Mutating a nanobody against sulfurtransferase TusD

The target is the sulfurtransferase TusD from insect endosymbionts.

Target sequence: MILNYCMMVNSPAYGKQQTKTALQFAKTLLKCNHHINTIFFYQDGVTNANCLHTSASDEINIVLAWCQLAQKFKIKLNICVSASIRRGIINTEQTKLFNIKNTSSGNIQPDFNLVGLGSFAQELFICNRFIQF

Starting nanobody, numbered sequentially along the chain: QVQLQESGGGLVQAGGSLRLSCAAAGRTSSIFAIGWFRQAPGKEREFVGTMYLSFGITYYADSVKGRFIISRDNAKNTVYLQMNSLKPEDTAVYYCAAPRNGEAGPEGYSYWGQGTQVTVSS

Modelled complex:
């Protein structure tokens, strides 16, 4: 049976294993021919959208890994707008809105979309499974 | 295991209001949503709306948007369905339901209450 999943990632890109576990879970689902409609990044999980992360040569680049997976399988990568602002994860328009002087552009990897929780409620309505990390 | 019990059903005139309660017991810390469904005689069960407990957000079927409001008690173990501007078409047995771990969407909920009858007279 093929199932549609919505995933939530609360864990940061680095410093905790839950995000690596979430990435492996997503890869396994896709290998098993299940579908992932949306991965929603909430709380500290919004740091997975930060394009300024630099990984060591022997480390996985978590941000890039999410993007590659989403591009290949057409997965929506959504980040909570309020959690993102609170953690300094912003787009170019927000740098202007907040008068942030040290940058002319934000730090959101282009593959990620800022959304509110209402949008996520709609995604949960149509999914068969919901898993949190 | 989660046990759900609805209450507050009854007879009300069209245009009136009624509030249903869904009390949850058992391993309630593992449920992320409590949804409301209804079934009129001879019809399939219909989704009404849900509250996602971890996020404090609600989602409603189009047929009840603007008339029905889902809320929760500060105690967190009771969810309410406030039904306003009731119509005869709202007559049904109303159920609250919750997903077991990993389930999502209205077709996947596994924990169900016994139901409470709501009758809207014209």
């Amino acid at each position: 049976m093929i199932l549609n999943y919505c995933m939530m990632v609360n864990s940061p890109a680095y410093g905790k294993q839950q995000t690596k576990t979430a990435l492996q879970f997503a890869k396994t689902l896709l290998k098993c021919n299940h579908h992932i409609n949306t991965i929603f990044f909430y709380q500290d999980g919004v740091t997975n959208a930060n394009c300024l992360h630099t990984s060591a040569s022997d480390e996985i680049n978590i941000v890039l890994a999410w993007c590659q997976l989403a591009q290949k399988f057409k997965i929506k990568l959504n980040i909570c707008v309020s959690a993102s602002i609170r953690r300094g994860i912003i787009n170019t328009e927000q740098t202007k809105l907040f008068n942030i002087k040290n940058t002319s552009s934000g730090n959101i990897q282009p593959d990620f979309n800022l959304v509110g929780l209402g949008s996520f409620a709609q995604e949960l309505f149509i999914c068969n499974r919901f898993i949190q990390f | 295991q989660v046990q759900l019990q609805e209450s507050g059903g009854g007879l009300v005139q069209a245009g009136g209001s009624l509030r249903l309660s869904c009390a949850a017991a058992g391993r309630t810390s593992s449920i992320f949503a409590i949804g409301w469904f209804r079934q009129a005689p001879g019809k399939e069960r219909e989704f009404v709306g849900t509250m996602y407990l971890s996020f404090g957000i609600t989602y409603y079927a189009d047929s009840v948007k603007g008339r029905f409001i889902i809320s929760r008690d500060n105690a967190k173990n009771t969810v309410y369905l406030q039904m306003n501007s009731l119509k005869p078409e709202d007559t049904a047995v109303y159920y609250c339901a919750a997903p077991r771990n990993g389930e999502a969407g209205p077709e996947g909920y596994s924990y169900w209450g016994q139901g409470t009858q709501v009758t809207v007279s014209s």

All structures and changes in binding here are computed predictions, not measurements.

The first candidate is Y to N at position 52, in the nanobody's CDR2, where the tyrosine rests against target A121 and L124. The predicted effect is a far looser hold on the target. No reliable bound arrangement emerges, plausibly because a short, polar asparagine cannot cover those nonpolar residues. The starting design remains the current lead.

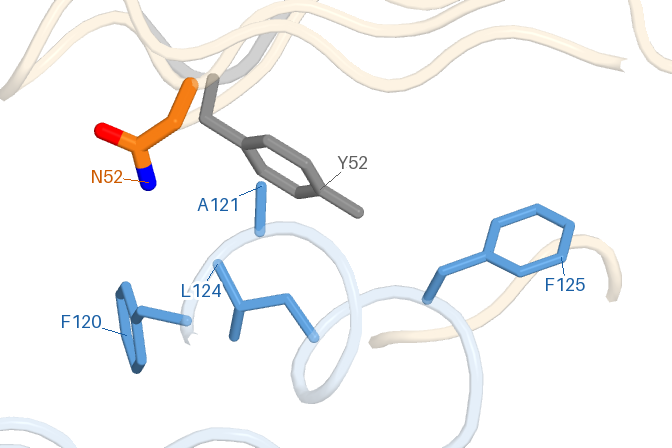
Y to N at position 52, with the old side chain gray, the new one orange, and target F120, A121, L124 and F125 blue. These views use one predicted model apiece and draw its polar contacts as dashes; the discussion ignores those that don't recur across predictions.

Next is Y to F at position 59, a CDR2 residue touching target A121, Q122 and F125. This is predicted to be roughly affinity-neutral, so it is not kept. The phenylalanine retains target Q122 and F125 but loses A121, while binder F55 picks up target Y42. The hydroxyl appears dispensable.

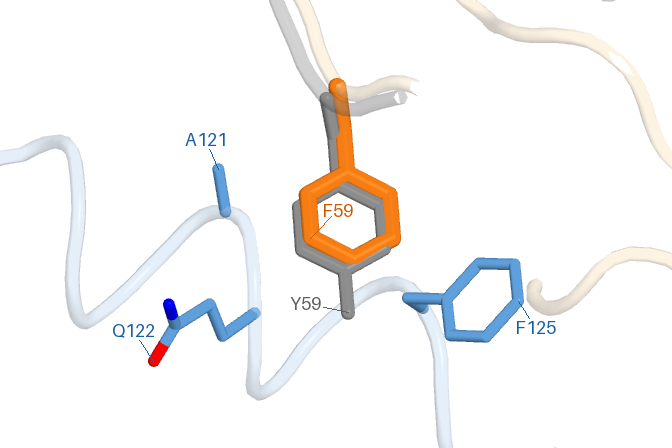
Y to F at position 59, beside target A121, Q122 and F125.

In CDR1, F to S at position 32 removes a ring that leans on target F130. I'd flag its modelled binding as probably indistinguishable from the current lead, which stays. Serine makes no lasting contact with the target, suggesting that the ring contributes little.

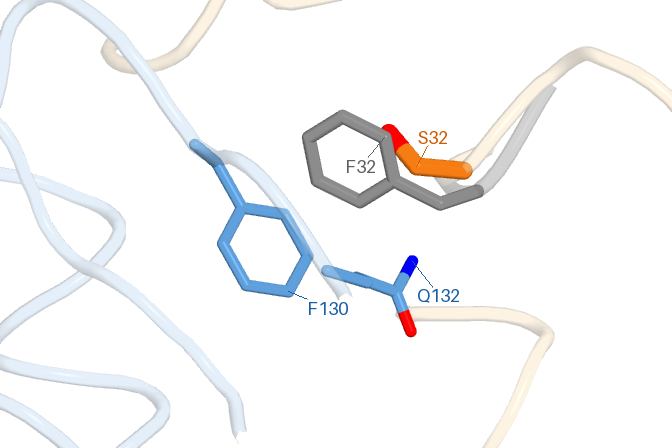
F to S at position 32, near target F130 and Q132.

Back in CDR2, F to R at position 55 replaces a ring nestled among target M8, F120 and F130. The mutation makes predicted binding much weaker. The nanobody cannot be placed with confidence, likely because burying a charge in this greasy patch is costly.

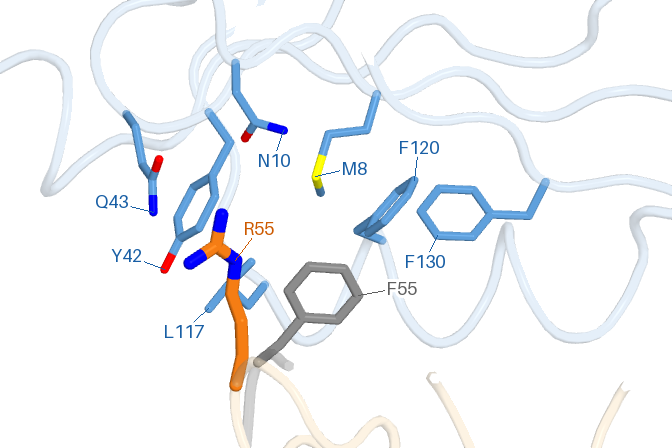
F to R at position 55, overlaid on the earlier design's pose, with target residues including M8, Y42, F120 and F130.

Y to D at position 59 swaps the ring lying across target A121, Q122 and F125 for a small acid. Honestly, the prediction looks like a big step backward, and it yields no convincing complex. Since phenylalanine is tolerated here, the likely problem is losing the ring, adding a charge, or both.

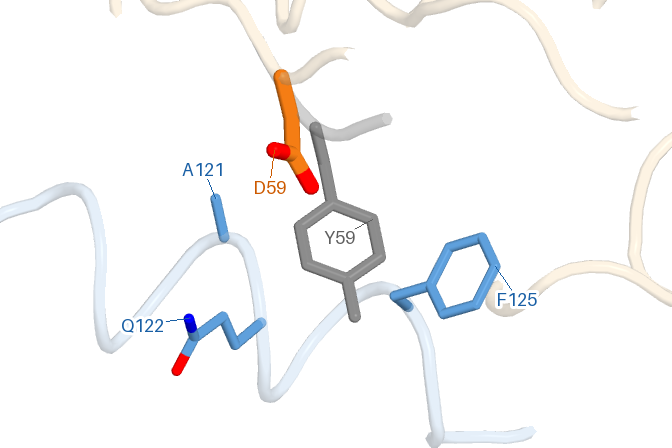
Y to D at position 59, with target A121, Q122 and F125.

F to L at position 32 revisits the CDR1 contact with target F130. Were the binder to take this on, the expected result would be essentially no change in binding. Leucine preserves the contact, but serine does about as well without it, so this position seems permissive. The current lead keeps F32.

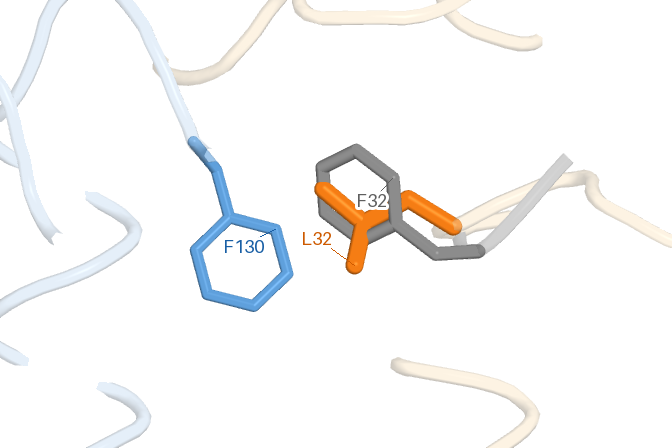
F to L at position 32, next to target F130.

Y to R at position 52 puts a long, charged side chain where tyrosine meets target A121 and L124. The computed hold on the target is far looser, with no dependable binding geometry. As both asparagine and arginine fare badly, the site probably needs the ring's broad nonpolar face.

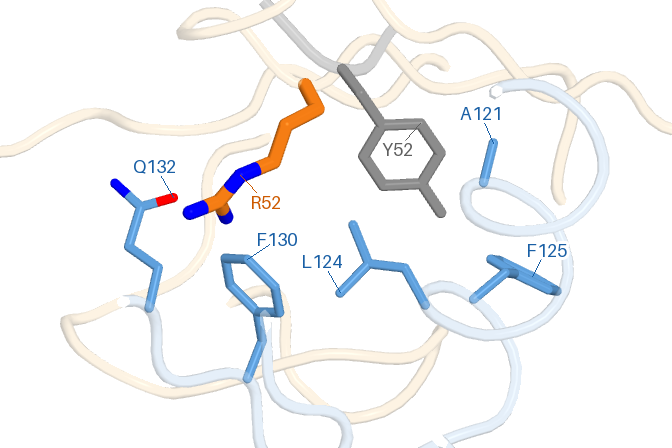
Y to R at position 52, among target A121, L124, F125, F130 and Q132.

In CDR3, A to L at position 104 enlarges a residue that touches target C127 and R129 and shares a backbone hydrogen bond with N128. The prediction marks this as affinity-reducing. Leucine keeps those interactions and also reaches target L124, N128 and F130, but binder G105 loses its backbone hydrogen bond to target L124. The bulk may nudge the loop out of position, so touching more need not mean fitting better.

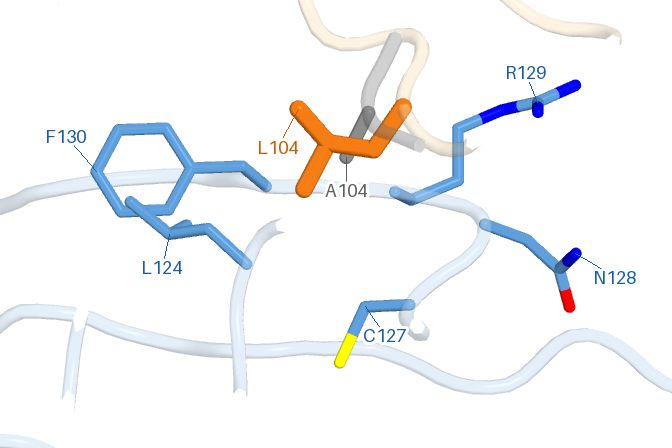
A to L at position 104, with target L124, C127, N128, R129 and F130.

F to I at position 55 trades the ring against target M8, F120 and F130 for a branched hydrocarbon. Its predicted binding is hard to tell from that of the current lead, so F55 stays. Isoleucine holds on to target M8 and F120 and exchanges F130 for Y42, apparently adequate nonpolar coverage. The bond from binder G105 to target L124 disappears here too, so that loss alone probably does not explain the previous candidate.

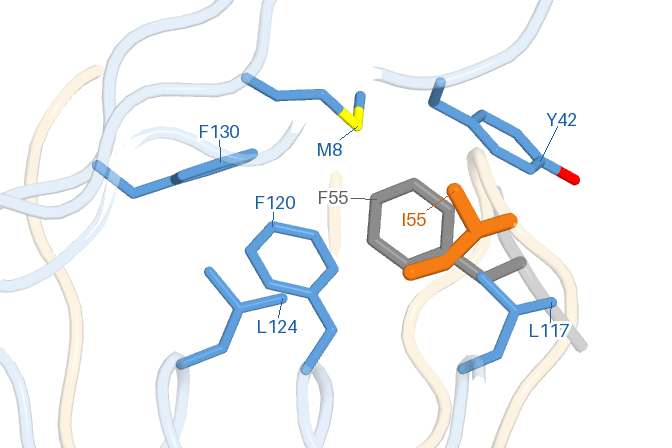
F to I at position 55, with target residues including M8, Y42, F120 and F130.

G to S at position 105 adds a side chain to a CDR3 residue whose backbone hydrogen-bonds to those of target L124 and C127. This makes predicted binding stronger, and the candidate becomes the current lead. Serine keeps both bonds, settles against target F125 and hydrogen-bonds to that residue's backbone, which plausibly anchors the loop at the end of the target helix. Shifts in CDR2 may also matter: binder S54 gains a hydrogen bond to target Q132, binder F55 reaches target Y42, and binder I57 leaves target A121.

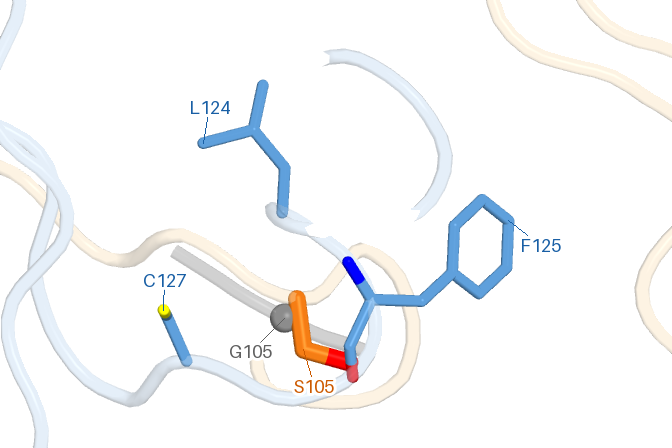
G to S at position 105, beside target L124, F125 and C127.

With S105 carried forward, P to I at position 106 alters the neighbouring CDR3 residue, which sits against target F125. Frankly, this mutant looks like a major setback in the modelling. No trustworthy placement is found. Isoleucine is also nonpolar, so proline's compact shape or its restraint on the backbone is probably what counts.

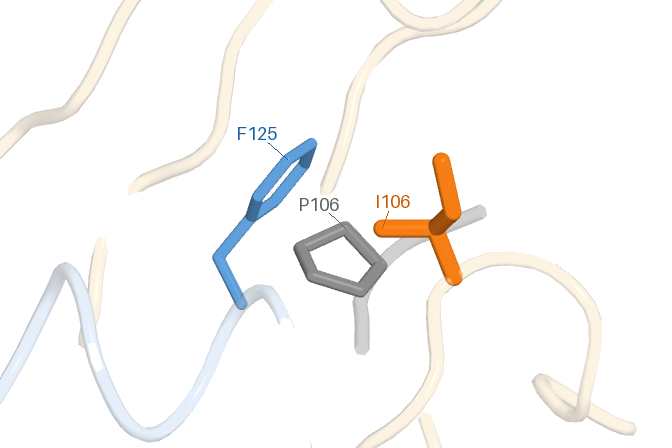
P to I at position 106, next to target F125.

A to Q at position 104 replaces an alanine that, in the current lead, contacts target L124 and the stretch from C127 to F130, still with a backbone bond to N128. Were the binder to adopt it, a large loss of binding would be expected. The bound arrangement becomes uncertain. Together with the leucine result, this suggests little room for a larger side chain, polar or not.

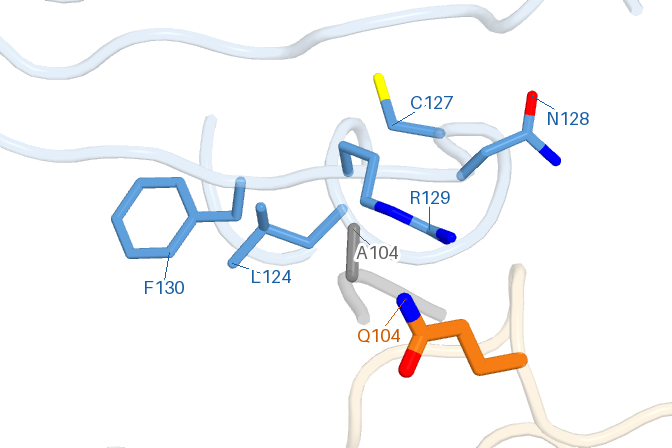
A to Q at position 104, overlaid on the earlier design's pose, with target L124, C127, N128, R129 and F130.

In CDR2, S to I at position 54 replaces the serine that hydrogen-bonds to target Q132. The predicted effect is a tighter hold, and this becomes the current lead. Isoleucine gives up that bond and lies against target F130, while binder Y59 loses touch with target Q122. Covering an aromatic surface is plausibly worth more than a hydrogen bond that water could equally supply.

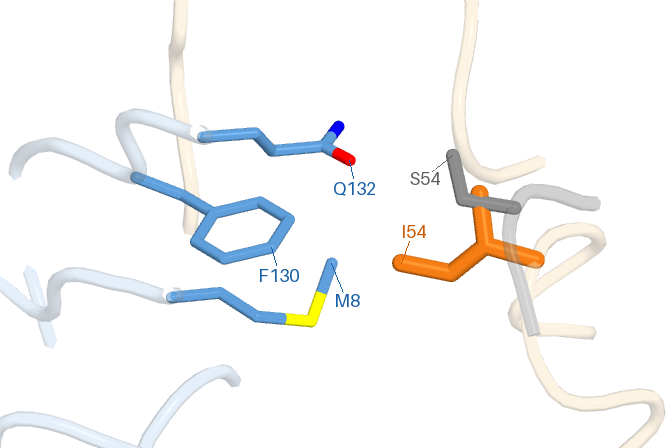
S to I at position 54, near target M8, F130 and Q132.

With I54 and S105 in place, P to Y at position 106 puts an aromatic ring where proline meets target F125. This is predicted to be strongly affinity-reducing. Tyrosine still touches F125, and binder I54 gains target M8, but binder S105 loses its hydrogen bonds to the backbones of target L124 and F125. As with isoleucine at 106, removing proline may disturb the loop's shape.

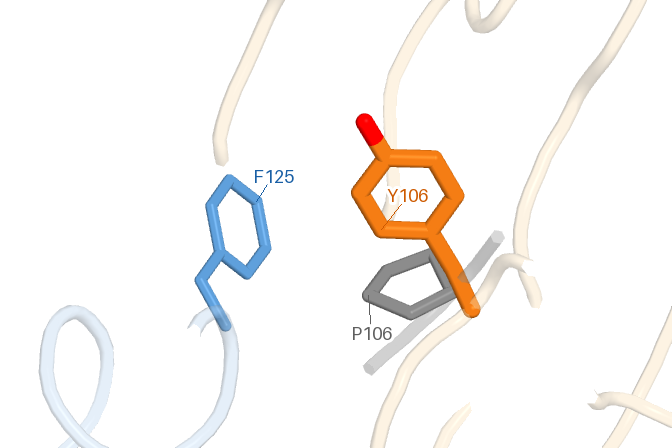
P to Y at position 106, beside target F125.

F to L at position 55 changes the CDR2 ring that now contacts target M8, Y42, L117 and F120. I'd flag its modelled binding as looser than the current lead's. Leucine keeps only F120 of these and adds target A121, while binder I54 reaches target M8. Isoleucine at 55, tolerated in an earlier background, does touch target M8 and Y42, so shape and reach may matter more than aromaticity.

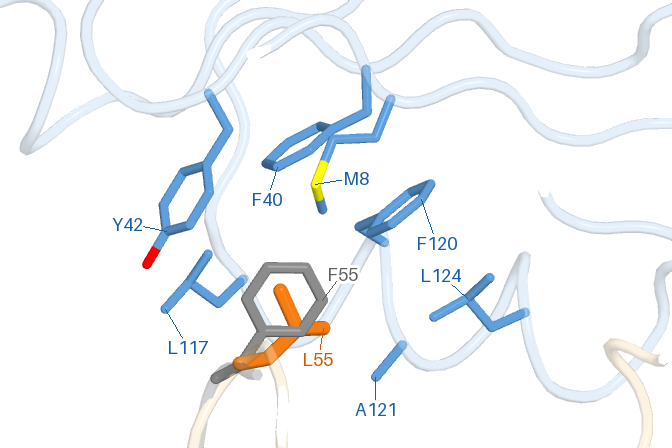
F to L at position 55, with target residues including M8, Y42, L117, F120 and A121.

G to V at position 102 adds a branched side chain where the CDR3 backbone hydrogen-bonds to the backbone of target F130. It makes predicted binding far weaker. There is no credible complex whose contacts could explain why, but valine may crowd the target strand or resist a backbone conformation that glycine adopts easily.

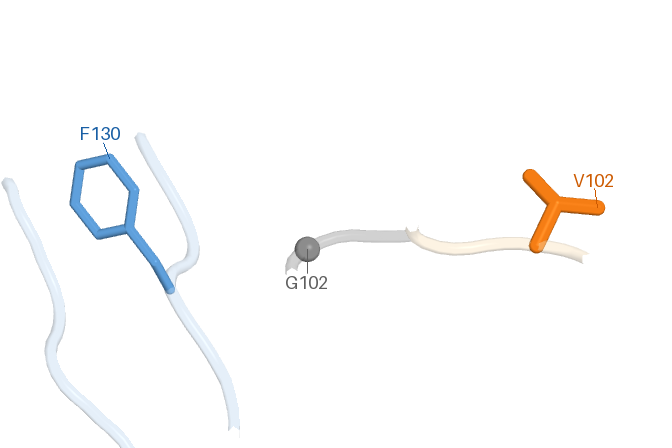
G to V at position 102, overlaid on the earlier design's pose, with target F130.

The best design overall carries S to I at position 54 and G to S at position 105. It is predicted to bind far better than the starting nanobody, with moderate confidence in the modelled interface.

Final sequence: QVQLQESGGGLVQAGGSLRLSCAAAGRTSSIFAIGWFRQAPGKEREFVGTMYLIFGITYYADSVKGRFIISRDNAKNTVYLQMNSLKPEDTAVYYCAAPRNGEASPEGYSYWGQGTQVTVSS

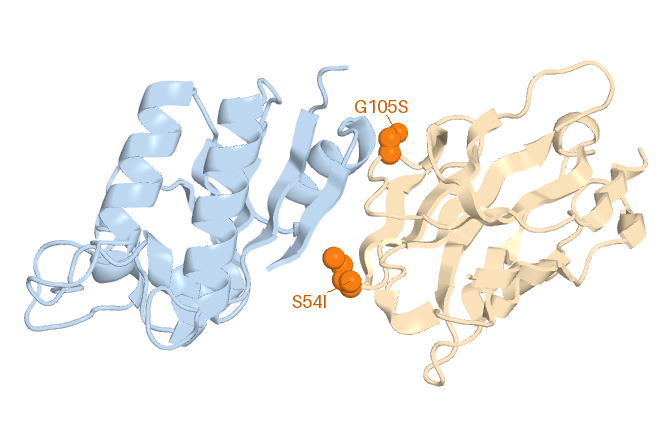
The final complex, with the target pale blue, the binder pale orange, and the mutated side chains I54 and S105 as orange spheres.

For this target, the predictions favor a nonpolar CDR2 face. That means aromatic rings at binder position 52, against target A121 and L124, and at 59, against target F125, where tyrosine or phenylalanine serves. It also means isoleucine at 54 over target F130, and a well-fitting hydrophobe such as phenylalanine at 55 among target M8, Y42, L117 and F120. Binder F47 and I57 add nonpolar contacts but are untested, while position 32 seems forgiving.

In CDR3, the predictions favor compact residues that let the backbone hydrogen-bond to the target between L124 and F130: glycine at 102, alanine at 104, serine at 105 for its extra hydrogen bond, and proline at 106. They argue against added bulk at 102 or 104, replacing the proline, leucine at 55, and trading the rings at 52, 55 or 59 for charged or strongly polar side chains.